A tyrosine on one of the target's helices is the landmark of this site, which also takes in nearby loops and strands. The target is ribosome hibernation promoting factor from Klebsiella oxytoca, and the binder is a 63-residue helical minibinder.

Target sequence: MQLNITGHNVEITPAMRDFVTAKFSKLEQFFDRINQVYIVLKVEKVTQIADANLHVNGGEIHASAEGQDMYAAIDGLIDKLARQLTKHKDKLKQH

Starting binder: SQQQQQFQFYLQQLYRNFEQNGGIEEEIQRILQAVAQRMPKRYLRTFEREMEYLLKKQKKKNQ

Predicted structure:
């Protein structure tokens, strides 16, 4: 899994990078064949946003989440991605 | 934004204190108080997470 993290109006700290890396490593334990992850962490006015595109076998998965702080936004993003990865895995199982 | 730039300045001070001075407690408390008094609560929550990360990393390094 290749992980790319970009900040818009936010400096990506070592703490944020480690948090994101740990969260996506956990996802990979349950959802193999995640090839590339492109995550953007951004602040728009007062809104903290985490946005990601995942390149997986059989397609792409996109999700976005807001939070009261950046770490909450990342957690919400992971929950949304986990739901979409589950749907993708179930679709592949039908074959 | 001006708030985001000000917050990044406080974060840079925090990280510099750990990198250059080993995390002087008086300086950590000074920066924490400034964030708590001058920034919205969402920034304080993020700052506290950054501070906890650095404290944990320093403790592990000193083992």
């Amino acid at each position: 899994m290749q992980l790319n993290i970009t900040g818009h109006n936010v400096e990506i700290t070592p703490a944020m990078r480690d948090f994101v890396t740990a969260k996506f490593s956990k996802l990979e334990q349950f959802f193999d064949r995640i090839n590339q992850v492109y995550i953007v962490l951004k602040v728009e006015k007062v809104t903290q946003i985490a946005d990601a595109n995942l390149h997986v076998n059989g397609g792409e998965i996109h999700a976005s989440a807001e939070g009261q702080d950046m770490y909450a936004a990342i957690d919400g993003l992971i929950d949304k991605l986990a739901r979409q990865l589950t749907k993708h895995k179930d679709k592949l199982k039908q074959h | 934004s001006q708030q985001q730039q000000q917050f990044q300045f406080y974060l840079q001070q925090l990280y510099r204190n750990f990198e250059q001075n080993g995390g002087i407690e008086e300086e950590i408390q000074r920066i924490l108080q400034a964030v708590a008094q001058r920034m919205p609560k969402r920034y304080l929550r993020t700052f506290e997470r950054e501070m906890e990360y650095l404290l944990k990393k320093q403790k592990k390094k000193n083992q």

All structures and outcomes here are computed, and none has been checked by experiment. Each candidate is a mutation of the incumbent, the best design so far.

## Candidate 1

Problem: Binder Glu50, in helix 3, hydrogen-bonds to target Thr13 and Tyr71 and rests against that threonine. What does E50S do?

Solution: The prediction is about level, and the starting design stays. The binder adopts a different pose, with Ser50 hydrogen-bonding to target Asp69, which may offset the bonds given up.

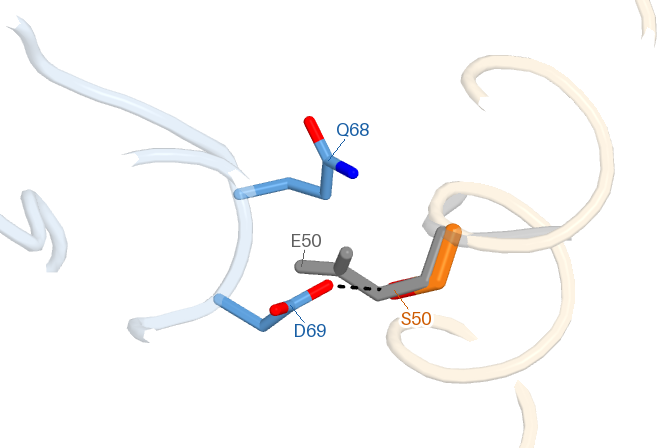
E50S near target Gln68 and Asp69, with the old binder laid onto the new pose, the old side chain gray, the new one orange and target residues blue. Dashes in these pictures mark polar contacts in a single prediction; the text goes by what most predictions agree on, which may be fewer bonds.

## Candidate 2

Problem: In helix 1, binder Gln4 hydrogen-bonds to the backbone of target Asn9 and touches Asn9 and Val43. How does Q4G fare?

Solution: It brings a predicted loss. No reliable pose emerges, perhaps because glycine both removes the contacting side chain and loosens the helix.

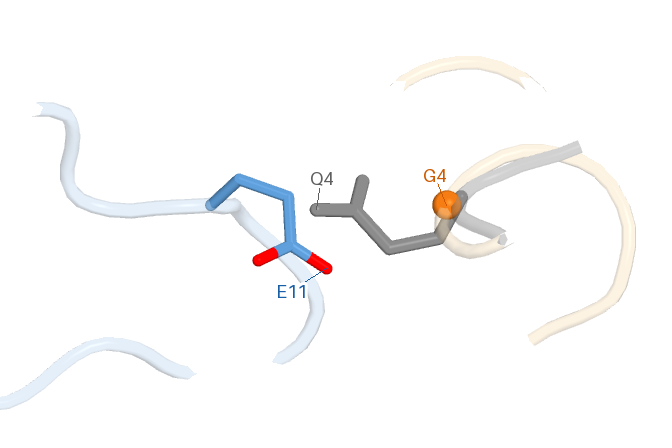
Q4G near target Glu11, with the old binder laid onto the new pose.

## Candidate 3

Problem: Binder Tyr53, in helix 3, lies against target Pro14, Ala15 and Asp18 and hydrogen-bonds to the aspartate. What follows from Y53I?

Solution: A large predicted loss follows, and the binder cannot be placed with confidence. Isoleucine is hydrophobic but probably cannot replace the broad ring and its hydroxyl.

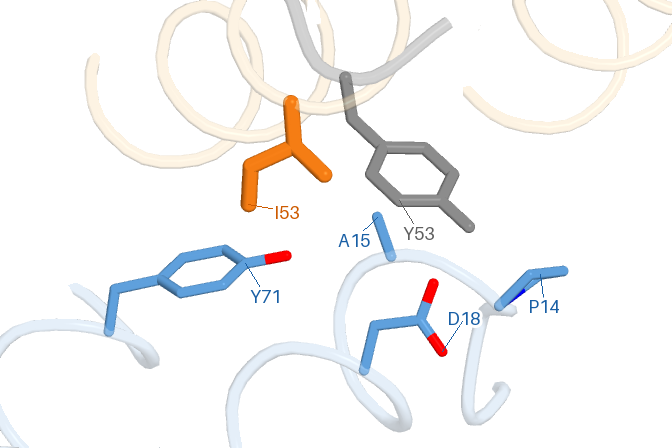
Y53I with target Pro14, Ala15, Asp18 and Tyr71.

## Candidate 4

Problem: Y53N puts a polar amide where the same tyrosine meets target Pro14, Ala15 and Asp18. What is the result?

Solution: The predicted loss is again large, with the pose uncertain. Asparagine can hydrogen-bond, but it is likely too short to cover this stretch of target helix.

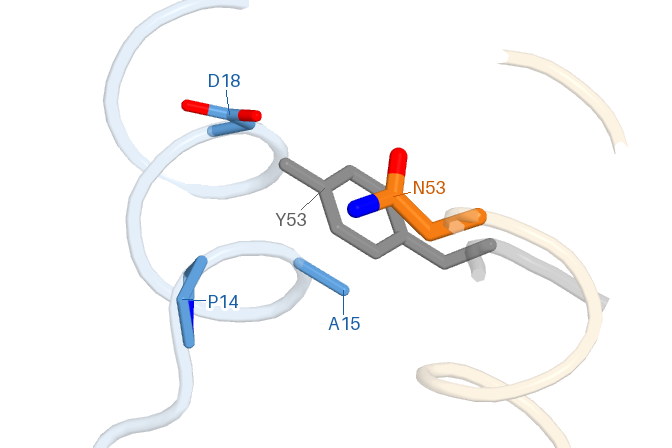
Y53N with target Pro14, Ala15 and Asp18.

## Candidate 5

Problem: Binder Arg42, in helix 3, leans on Val46 in a target loop. How does R42I compare?

Solution: It shows a slight predicted loss. Ile42 touches target Gln68 instead, suggesting that a short, branched side chain reaches the valine less easily.

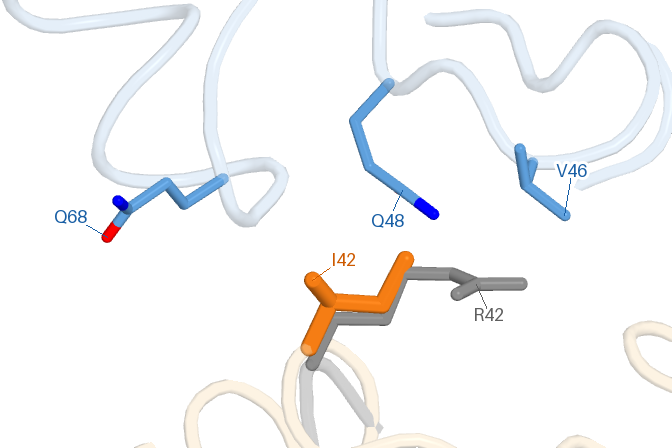
R42I with target Val46, Gln48 and Gln68.

## Candidate 6

Problem: Binder Arg45, in helix 3, forms a salt bridge with target Asp69. What happens with R45K?

Solution: The result is a predicted loss, with no dependable pose. Lysine keeps the charge, so positive charge alone seems not to be what this position needs.

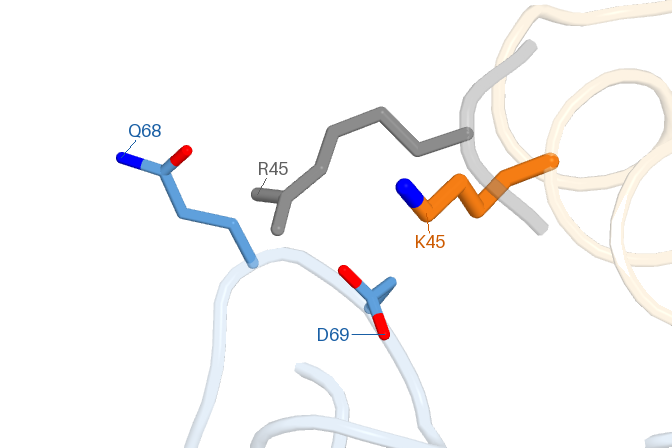
R45K beside target Gln68 and Asp69.

## Candidate 7

Problem: Binder Arg49, in helix 3, rests on target Tyr71. What does R49Y bring?

Solution: A predicted gain makes this the new incumbent. Tyr49 keeps the contact with target Tyr71 and adds Phe19. Its ring probably fits these aromatic neighbours better than a flexible, charged chain does.

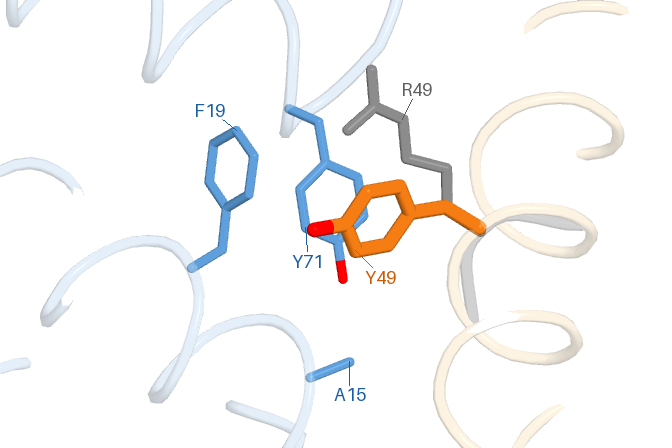
R49Y with target Ala15, Phe19 and Tyr71.

## Candidate 8

Problem: Ser1, at the binder's unstructured tip, only grazes target Lys45. What is the effect of S1Q?

Solution: The prediction hardly moves, so the incumbent keeps serine. Gln1 just brushes target Asn9, and neither residue seems engaged enough to matter.

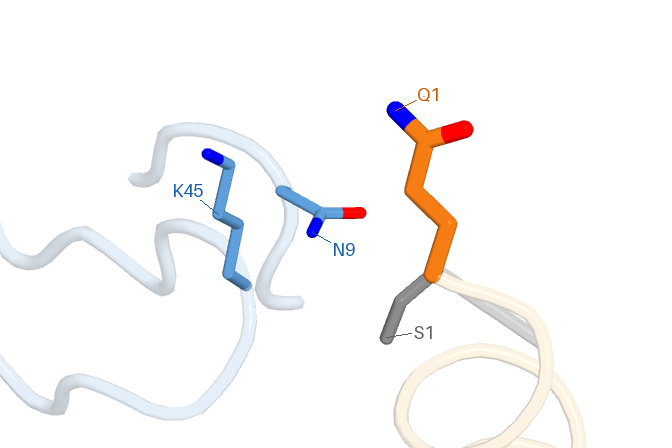
S1Q with target Asn9 and Lys45.

## Candidate 9

Problem: Binder Tyr49 sits against target Phe19 and Tyr71. How does Y49L fare?

Solution: It suffers a large predicted loss and yields no trustworthy pose. Hydrophobicity alone appears insufficient here: tyrosine and arginine both offer reach and a flat group, which leucine lacks.

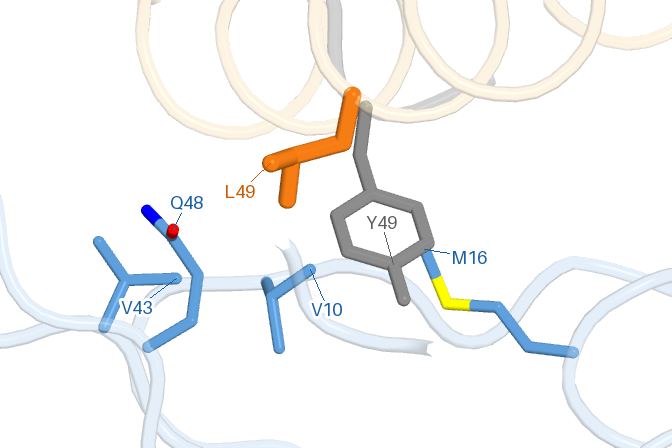
Y49L with target Val10, Met16, Val43 and Gln48, the old binder laid onto the new pose.

## Candidate 10

Problem: In the incumbent, binder Arg45 simply lies against target Asp69. What does R45I do?

Solution: The predicted effect is neutral, and arginine stays. Ile45 scarcely reaches target Asp69, while binder Gln8 gains a contact with target Val10. Charge at position 45 looks dispensable in this design, though the new contact may compensate.

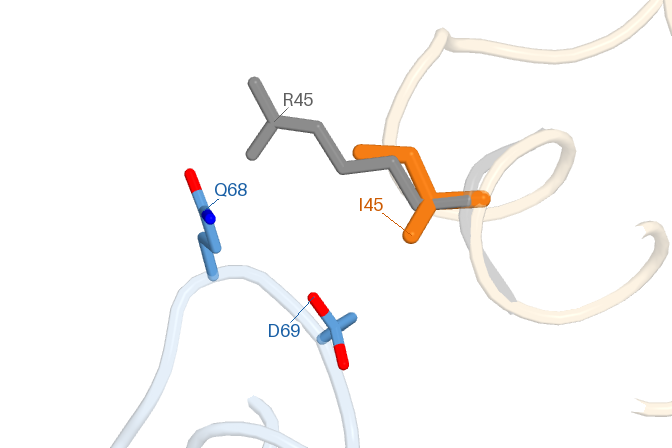
R45I beside target Gln68 and Asp69.

## Candidate 11

Problem: Ile24, in a binder loop, has no lasting contact with the target. What comes of I24G?

Solution: A predicted loss results. Gly24 also stays clear of the target, but binder Gln4 no longer nestles against target Asn9, nor binder Arg42 against target Val46. A more flexible loop may disturb how the helices are presented.

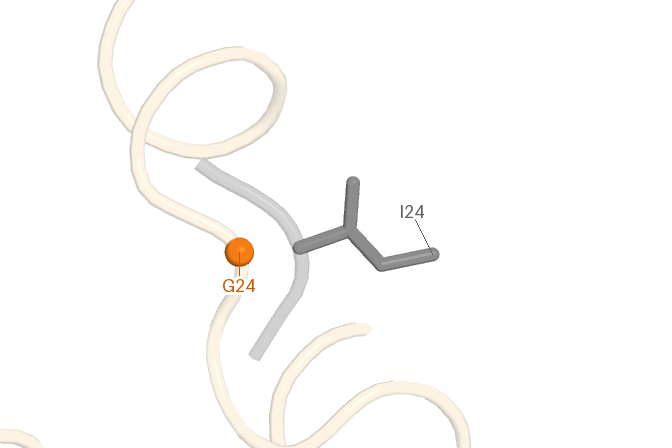
I24G, with no target residue close enough to draw.

## Candidate 12

Problem: I24D places a charge at the same loop position, where isoleucine makes no steady target contact. How does it compare?

Solution: This time the predicted loss is slight. Asp24 does not engage the target either, so contacts leave the result unexplained.

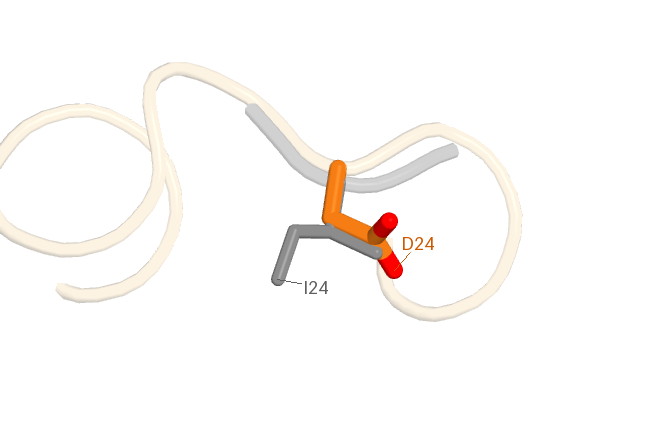
I24D, with no target residue in drawing range.

## Candidate 13

Problem: Binder Glu50 touches target Thr13 and hydrogen-bonds to it and to Tyr71. What happens when E50D shortens the side chain?

Solution: The mutation earns a predicted gain and joins R49Y in the incumbent. Asp50 keeps the hydrogen bonds and now sits against target Ala15. The shorter acid may hold the same partners with less flexibility to give up.

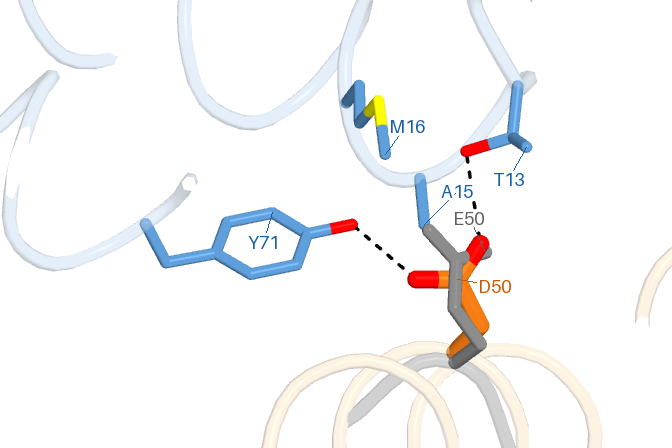
E50D with target Thr13, Ala15, Met16 and Tyr71.

## Candidate 14

Problem: Binder Phe9, in helix 1, makes no persistent target contact. What is the effect of F9Q?

Solution: The predicted loss is large, and the binder's placement becomes uncertain. Interface contacts do not explain this, but the ring may support the binder's own fold.

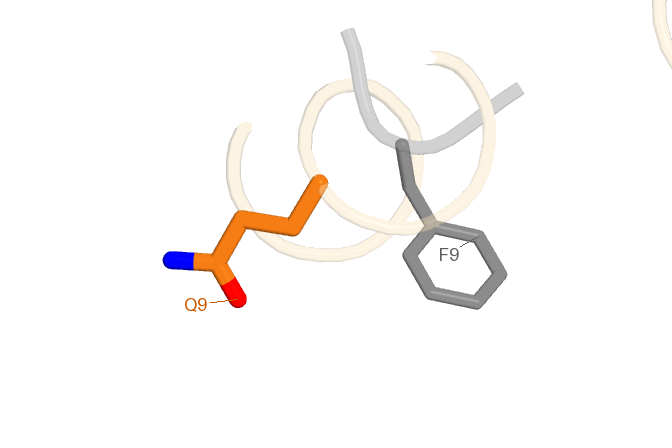
F9Q, with the old binder laid onto the new pose and no target residue near enough to draw.

## Candidate 15

Problem: Binder Arg42 still rests on target Val46. What does R42L bring?

Solution: It gives a slight predicted loss. Leu42 touches target Val46 and Gln48, and binder Thr46 gains a hydrogen bond to the backbone of target Met70. However, binder Gln12 loses its hydrogen bond to target Glu11, a cost that may outweigh the additions.

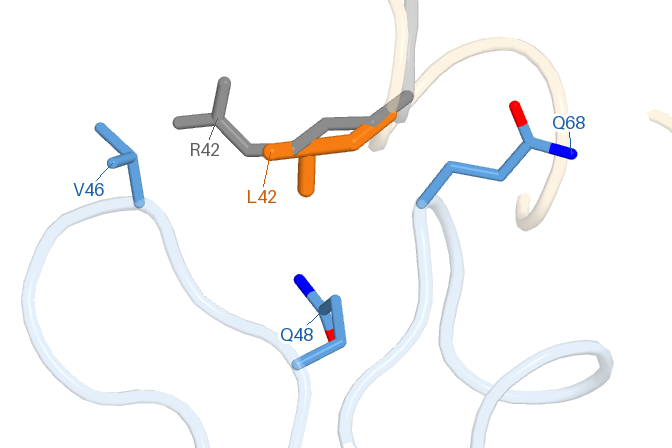
R42L with target Val46, Gln48 and Gln68.

## Candidate 16

Problem: With Asp50 beside it, binder Tyr49 contacts target Ala15, Phe19 and Tyr71. How does Y49L fare in this setting?

Solution: Once more there is a large predicted loss and no reliable pose. The preference for a ring over leucine seems to hold with either acid next door.

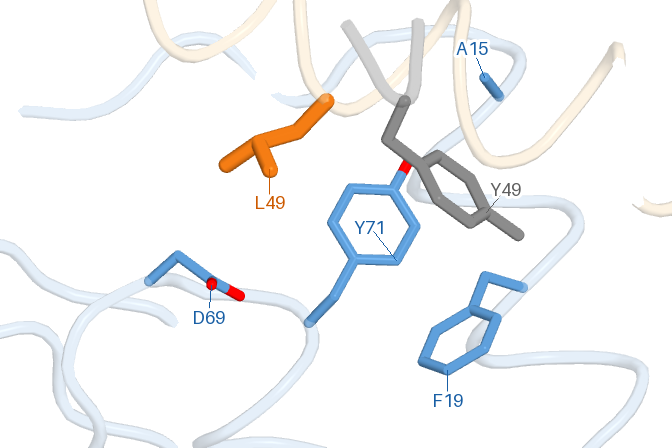
Y49L with target Ala15, Phe19, Asp69 and Tyr71.

## Candidate 17

Problem: Binder Gln12, in helix 1, hydrogen-bonds to target Glu11. What follows from Q12R?

Solution: A slight predicted gain carries it into the incumbent. Arg12 forms a salt bridge with target Glu11, plausibly adding charge attraction to an existing polar contact.

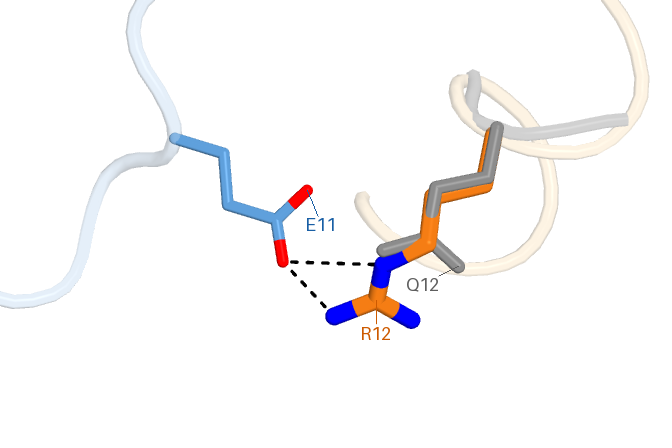
Q12R beside target Glu11.

## What this target wants

The best design overall is Q12R+R49Y+E50D, a large predicted gain over the start, with a confidently modelled interface.

Final binder: SQQQQQFQFYLRQLYRNFEQNGGIEEEIQRILQAVAQRMPKRYLRTFEYDMEYLLKKQKKKNQ

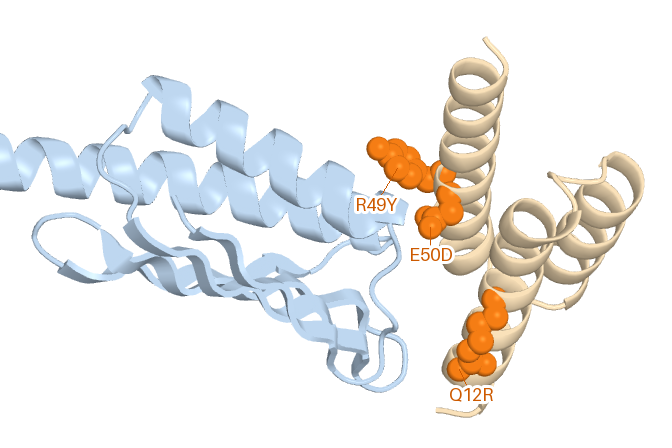
The final complex, with the target pale blue, the binder pale orange and the side chains of Q12R+R49Y+E50D as orange spheres.

The predictions favor an interface centred on binder helix 3. Tyrosine at position 49 covers target Ala15, Phe19 and Tyr71, while tyrosine at 53 covers target Pro14, Ala15 and Asp18 and hydrogen-bonds to the last. Between them, a short acid at 50 bonds to target Thr13 and Tyr71. Arginine at 42, which in the final model meets target Val46 and bonds to its backbone, is slightly preferred to isoleucine or leucine.

On binder helix 1, the predictions favor glutamine at 4 for target Asn9 and Val43 and, modestly, arginine at 12 for target Glu11. Binder Gln8, Tyr15 and Thr46 also line the interface, but their alternatives are untested.

The predictions argue against smaller, nonaromatic side chains at binder positions 49 and 53, glycine at 4, and lysine at 45, although isoleucine is tolerated there in a later design. They also favor keeping binder Phe9 and Ile24, hydrophobic residues that may hold the binder in shape without steadily touching the target.